Nanobody variants against an Asp23/Gls24 family protein

The target was an Asp23/Gls24 family envelope stress response protein from Actinomycetota: MEGQASISSEVLARYAADAAREIDGVRGLVASQLYRHRGVRVSSEDGAVSIELHLDVDWGARFPELGRDVQQRVLEYLERMTGSRPAAVNVVIDSVGPSQ

The starting binder was a 125-residue nanobody: AVQLQASGGGFVQPGGSLRLSCAASGFTSSIKIMGWFRQAPGKEREFVSAIISRGPIRYYADSVKGRFTISRDNSKNTVYLQMNSLRAEDTATYYCAAGRDSQKQLQGPSDADYWGQGTQVTVSS

The two are predicted to dock like this:
């Protein structure tokens, strides 16, 4: 009988944050008490995992393209690292950094 | 021309929930972002939340983060605002707004190209 491996919300949040930081235009993630895992909220309902990233982005970034790129990178990375895709990856732009 | 129709307002007790809907009609292909503003009597109209029409980007005012969730159904050109854990200070007329430029965050009234009529939300014990 094989036990079922589970991956903690902290680990999922770390992977999601790492993936998001790779996208040009992402300055960082916005952490708060509400988003304890480095600006990433991880939720699970009936085994369906949802990821919500809270980003600080460059004011010069093209937001729709940036959002799609972050979503795609997070999906790909989590699948590679954990063997499954989250049900959703959503992006909240919390702040826009200063211009150069 | 674009028309926005907001609905779903009502009366709830503190801690309660409501779901607002905003249906867009007319030349909806021009809409790149939709969202909500609210205005309490005697106060300025303030941003609540917005969602881009295509892609994963959402925006929330600090006062509603964690309590309100914006979503969309593109097949119906409709945006929803799920409002949970409602408080007395959430009492306001809620206005749906839309913009033609998703690079504008719809954070202020000047970012909106289209407005709907308001729907009243009242939170009272």
């Amino acid at each position: 009988m094989e036990g079922q491996a589970s991956i903690s919300s902290e680990v999922l949040a770390r992977y999601a944050a790492d993936a998001a930081r790779e996208i040009d235009g992402v300055r960082g993630l916005v952490a708060s008490q509400l988003y304890r895992h480095r600006g990433v909220r991880v939720s699970s309902e009936d085994g369906a995992v949802s990821i919500e990233l809270h980003l600080d982005v460059d004011w010069g970034a093209r937001f729709p393209e940036l959002g799609r790129d972050v979503q795609q990178r997070v999906l790909e990375y989590l699948e590679r690292m954990t063997g499954s895709r989250p049900a959703a990856v959503n992006v909240v732009i919390d702040s826009v950094g200063p211009s150069q | 021309a674009v028309q926005l129709q907001a609905s779903g307002g009502g009366f709830v007790q503190p801690g309660g929930s409501l779901r607002l809907s905003c249906a867009a009609s007319g030349f909806t292909s021009s809409i790149k972002i939709m969202g909500w503003f609210r205005q309490a009597p005697g106060k300025e109209r303030e941003f609540v939340s917005a969602i881009i029409s295509r892609g994963p980007i959402r925006y929330y005012a600090d006062s509603v983060k964690g309590r309100f969730t914006i979503s969309r159904d593109n097949s119906k050109n409709t945006v929803y605002l799920q409002m949970n854990s409602l408080r007395a200070e959430d009492t306001a007329t809620y206005y749906c707004a839309a913009g033609r430029d998703s690079q504008k965050q719809l954070q202020g009234p000047s970012d909106a190209d289209y407005w709907g009529q308001g729907t009243q939300v009242t939170v009272s014990s």

The site combined a helical stretch of the target, from Phe63 to Leu75, with a strand from Ala88 to Ile93. The nanobody's CDR2 paired with that strand through backbone hydrogen bonds to Val91 and Ile93, while CDR3 lay near target Arg62 and Phe63. Numbering is sequential along each chain, with no antibody scheme, and all mutations were in the binder. Every structure and outcome here was computed from a model of the complex, and none was measured.

With threonine in place of Arg58, predicted affinity sank below that of the starting design, which remained the incumbent. This CDR2 arginine had hydrogen-bonded to target Asn90 and rested against it, while its backbone paired with the strand. The variant could not be placed reliably, so a poor fit for threonine's branched side chain is only a guess.

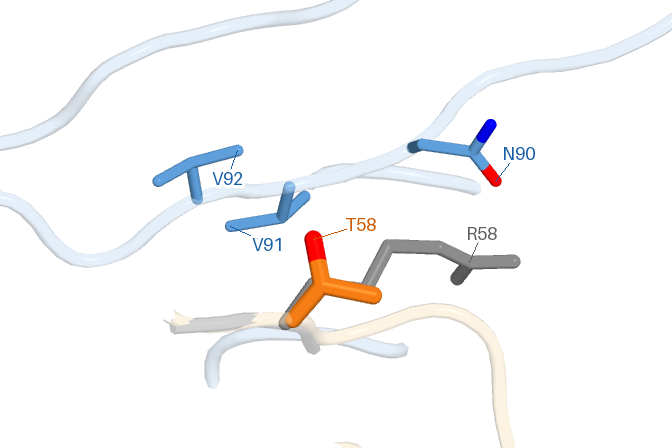
Threonine (orange) in place of Arg58 (gray), overlaid on the earlier pose, with target Asn90, Val91 and Val92 (blue). Dashes in these pictures mark polar contacts in a single prediction; the discussion ignores those that don't recur across predictions.

The variant with glutamate in place of Ser102, in CDR3, was predicted to engage the target more strongly than the incumbent did. Serine had only grazed target Pro64, whereas glutamate lay against it and formed a salt bridge with Arg68. Its longer reach and complementary charge probably explained the gain, and the mutation was kept.

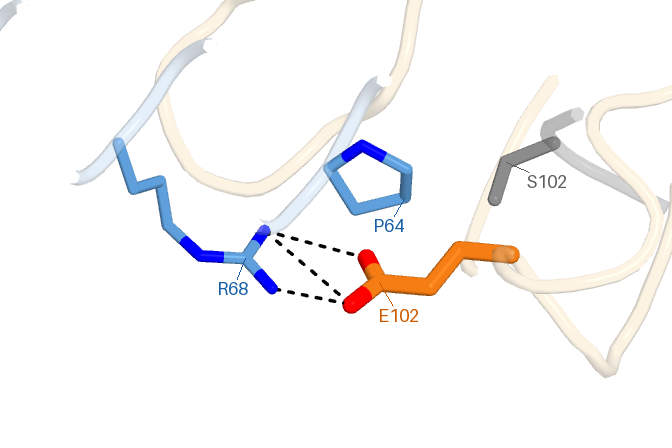
Glutamate in place of Ser102, with target Pro64 and Arg68.

Versus the incumbent, a variant with methionine in place of Gly55 and asparagine in place of Arg58 was modelled as a far stronger binder. Methionine kept the backbone hydrogen bond to target Gln71 and added packing against Gln71, Leu75 and Val89. Asparagine preserved the strand pairing but gave up a salt bridge that arginine had been making with target Glu52 in the incumbent. Covering the hydrophobic patch plausibly helped, but neither mutation was tested alone. Both were carried forward.

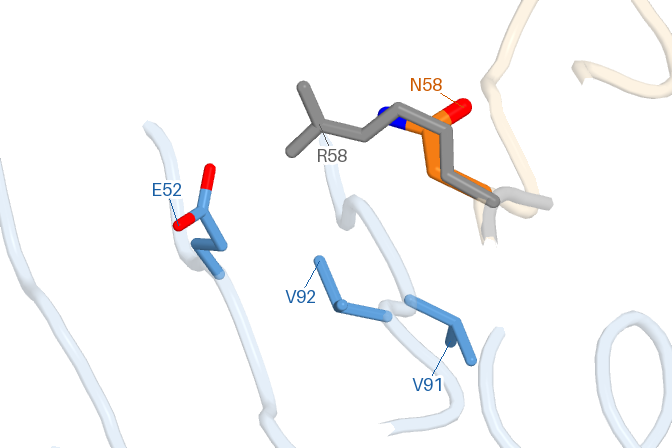
Asparagine in place of Arg58, with target Glu52, Val91 and Val92.

For asparagine in place of Pro56 with phenylalanine in place of Ile57, the computed change in binding was a large decrease. Proline had touched target Asn90 and hydrogen-bonded through its backbone to Gln71 and Val91, while isoleucine sat against Gly67 and Val91. No dependable pose emerged, though an aromatic ring may have been too bulky between helix and strand.

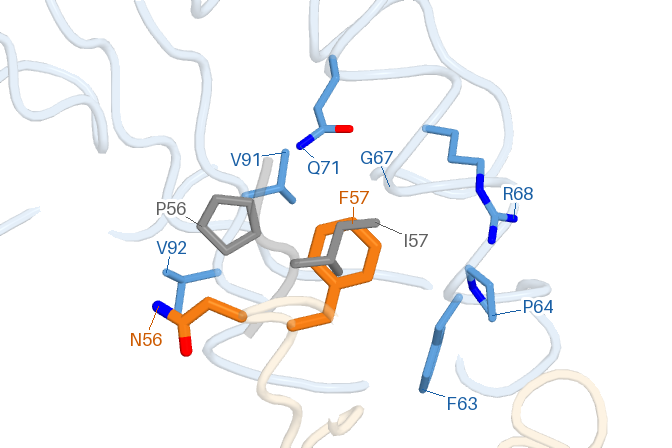
Asparagine in place of Pro56 and phenylalanine in place of Ile57, with target Gly67, Gln71 and Val91.

Relative to the incumbent, aspartate in place of Gln103 with leucine in place of Gln105 made the predicted interaction much weaker. In CDR3, Gln103 had hydrogen-bonded to target Arg62 and Glu65, and Gln105 to the backbone of Phe63. Leucine's side chain cannot make such a bond, and aspartate may have repelled Glu65, but the variant's position was too uncertain to tell.

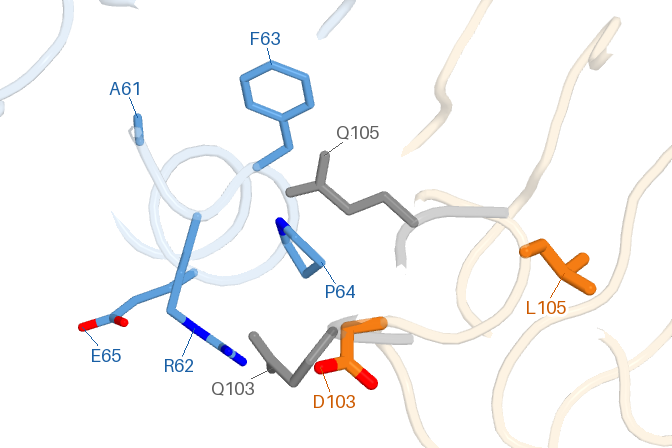
Aspartate in place of Gln103 and leucine in place of Gln105, with target Ala61 through Glu65.

With phenylalanine in place of Ile57 and aspartate in place of Gln103, expected affinity fell far below the incumbent's. The model found no convincing arrangement to replace isoleucine's packing on target Gly67 and Val91 or glutamine's bonds to Arg62 and Glu65. Each mutation had now appeared in two losing pairs, without either being isolated.

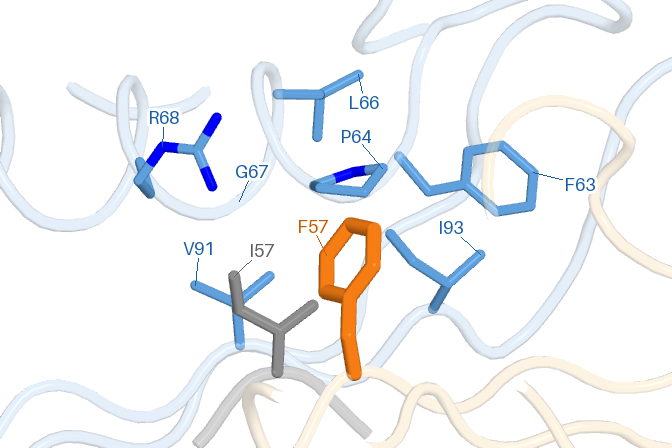
Phenylalanine in place of Ile57, with target Phe63, Gly67, Val91 and Ile93.

The variant with aspartate in place of Asn58 was predicted to engage the target far less strongly than the incumbent did. Asparagine had contacted target Val91 and Ile93 only through its backbone, and the variant had no trustworthy pose, so the contacts did not explain the loss. Since the two side chains are nearly the same shape, the negative charge was the likely cause.

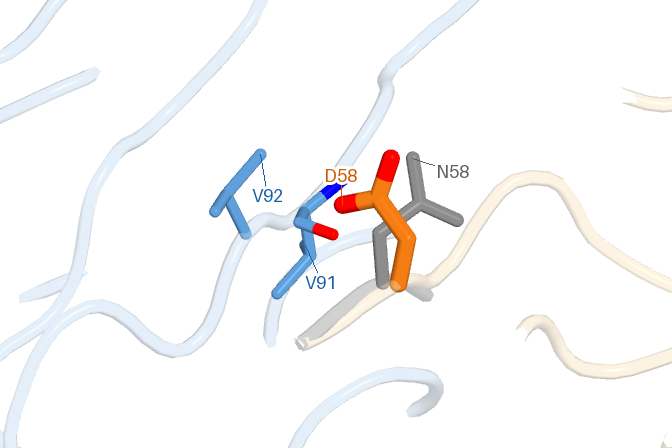
Aspartate in place of Asn58, overlaid on the earlier pose, with target Val91 and Val92.

Versus the incumbent, the variant with only asparagine in place of Pro56 was computed to be a much weaker binder. Asparagine kept the pairing with target Val91 and gained a hydrogen bond to Asn90, but the backbone bond to Gln71 disappeared. Next door, binder Met55 lost its packing on Gln71, Leu75 and Val89 and leaned on Arg68 instead. Proline's rigid ring probably held the loop so that methionine faced its patch.

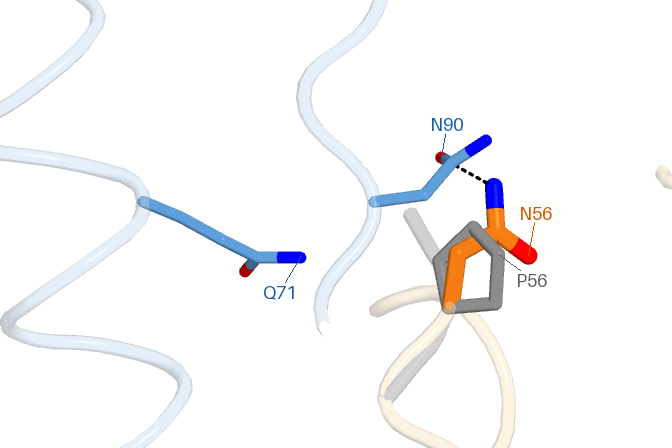
Asparagine in place of Pro56, with target Gln71 and Asn90.

For tryptophan in place of Tyr59 with tyrosine in place of Gln103, the predicted change in binding was an increase. Tryptophan, in CDR2, met target Phe63 and Ile93 as before, but with a larger ring system. Tyr103 exchanged glutamine's hydrogen bonds for packing on target Arg62, Pro64 and Glu65. Elsewhere, binder Ser53 gained a hydrogen bond to Arg68, Ile57 settled against that same arginine, and Met55 reached target Ala88. Broader aromatic surfaces may have improved the fit, although the credit could not be divided. This variant became the incumbent.

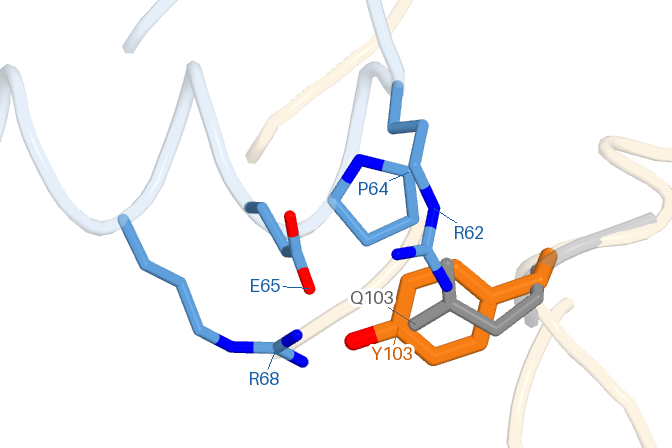
Tyrosine in place of Gln103, with target Arg62, Pro64, Glu65 and Arg68.

Relative to this incumbent, leucine in place of Ile52 made the modelled interaction far weaker. This CDR2 isoleucine had rested on target Pro64, and the variant could not be positioned with confidence. Moving one methyl group hardly alters hydrophobicity, so shape presumably mattered, either for that contact or for supporting the loop.

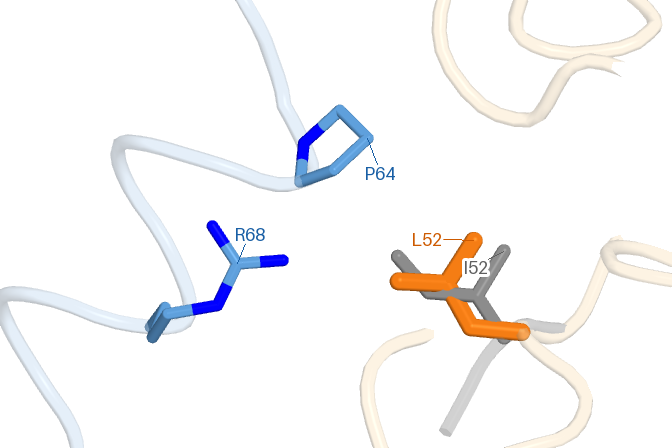
Leucine in place of Ile52, with target Pro64 and Arg68.

With glutamine in place of Trp59, predicted affinity dropped far below the incumbent's. Tryptophan had covered target Phe63 and Ile93. No reliable complex was obtained, but a smaller, polar amide was probably a poor partner for those hydrophobic residues.

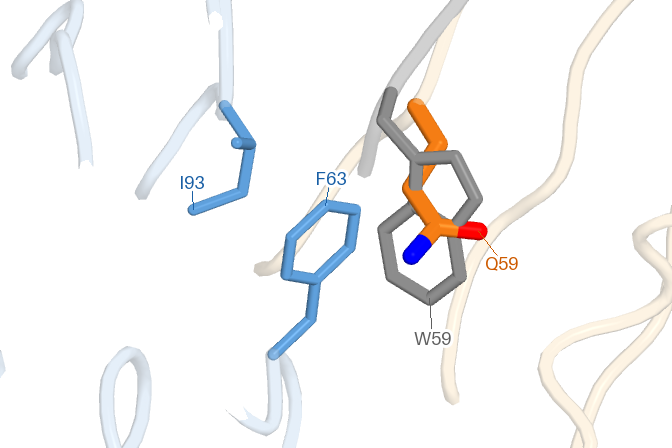
Glutamine in place of Trp59, overlaid on the earlier pose, with target Phe63 and Ile93.

The variant with methionine in place of Trp59 and serine in place of Glu102 was expected to engage the target much less strongly than the incumbent did. It removed both the ring on target Phe63 and Ile93 and the charge paired with Arg68, and its placement was uncertain. Serine had already ranked below glutamate, so methionine's own cost remained unknown.

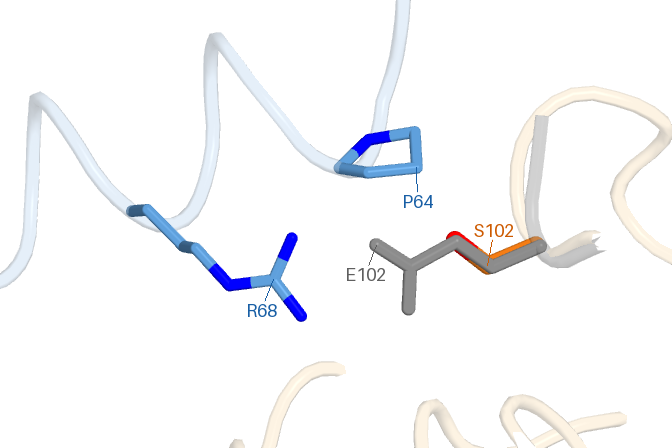
Serine in place of Glu102, overlaid on the earlier pose, with target Pro64 and Arg68.

Versus the incumbent, now carrying Trp59 and Tyr103, asparagine in place of Pro56 gave a far weaker predicted binder. Asparagine again hydrogen-bonded to target Asn90, but binder Met55 lost its backbone bond to Gln71 and its contact with Leu75, and binder Ser53 let go of Arg68. This again suggested that proline organised its neighbours.

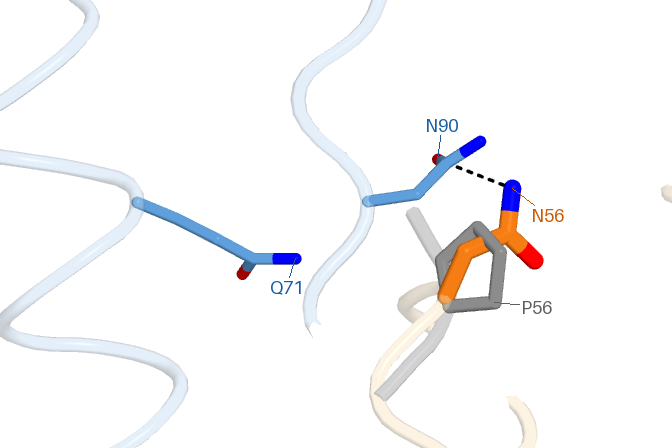
Asparagine in place of Pro56, beside target Gln71 and Asn90.

For isoleucine in place of Met55, the computed change in binding was a steep decrease. Methionine had stretched across target Gln71, Leu75, Ala88 and Val89. The variant gave no credible pose, but a shorter, β-branched side chain may have suited neither that span nor a backbone position that had accommodated glycine.

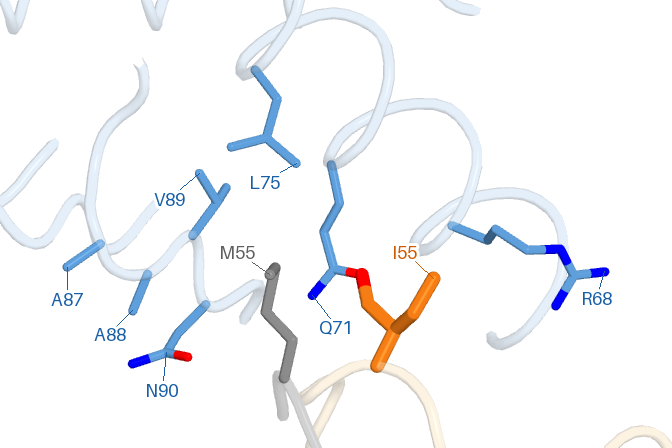
Isoleucine in place of Met55, with target Gln71, Leu75, Ala88 and Val89.

Relative to the incumbent, aspartate in place of Asn58, retested in this newer background, made the predicted interaction much weaker. The model could not establish whether the pairing with target Val91 and Ile93 survived, and charge remained the likeliest explanation.

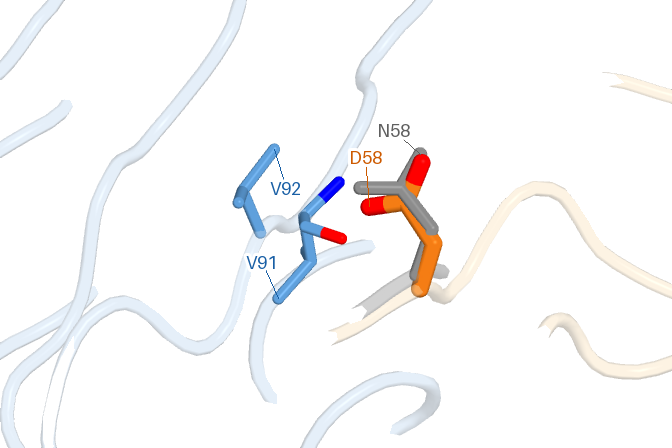
Aspartate in place of Asn58, laid onto the earlier pose beside target Val91 and Val92.

With valine in place of Ile57 and aspartate in place of Asn58, expected affinity sank far below the incumbent's. Isoleucine had touched target Gly67, Arg68, Gln71 and Val91, and the variant could not be placed securely. Valine may have filled that space less well, but aspartate alone had already caused a large loss.

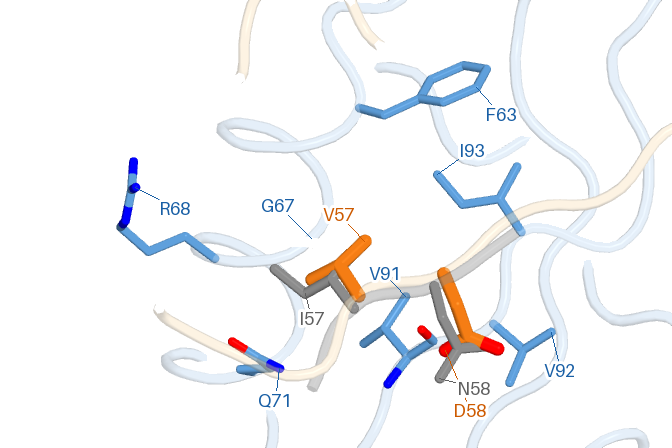
Valine in place of Ile57 and aspartate in place of Asn58, with target Gly67, Arg68, Gln71, Val91 and Ile93.

The best design overall carried Met55, Asn58, Trp59, Glu102 and Tyr103, and was predicted to bind far better than the start, with a confidently modelled interface: AVQLQASGGGFVQPGGSLRLSCAASGFTSSIKIMGWFRQAPGKEREFVSAIISRMPINWYADSVKGRFTISRDNSKNTVYLQMNSLRAEDTATYYCAAGRDEYKQLQGPSDADYWGQGTQVTVSS

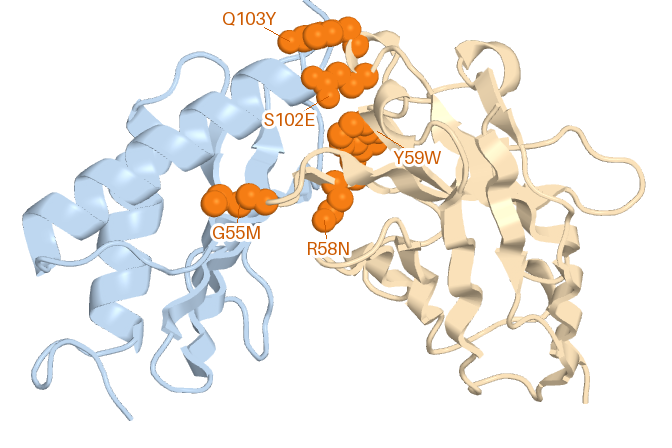
The final complex, with the target pale blue, the binder pale orange and side chains that differ from the start as orange spheres.

For this target, the predictions favored a CDR2 whose backbone paired with target Val91 and Ile93, with rigid proline at binder position 56 and neutral asparagine at 58. Around that pairing they favored a long, flexible hydrophobe at 55 for target Leu75 and Val89, isoleucine retained at 52 and 57, and an aromatic ring at 59 for target Phe63 and Ile93. In CDR3 they preferred an acid at 102 facing target Arg68, with Tyr103 and Gln105 around the start of the helix, although those two positions, like 57, were only changed in pairs. They argued against aspartate or threonine at 58, glutamine at 59, trading Pro56 for an extra side-chain hydrogen bond, and assuming that similar hydrophobes were interchangeable at 52 or 55.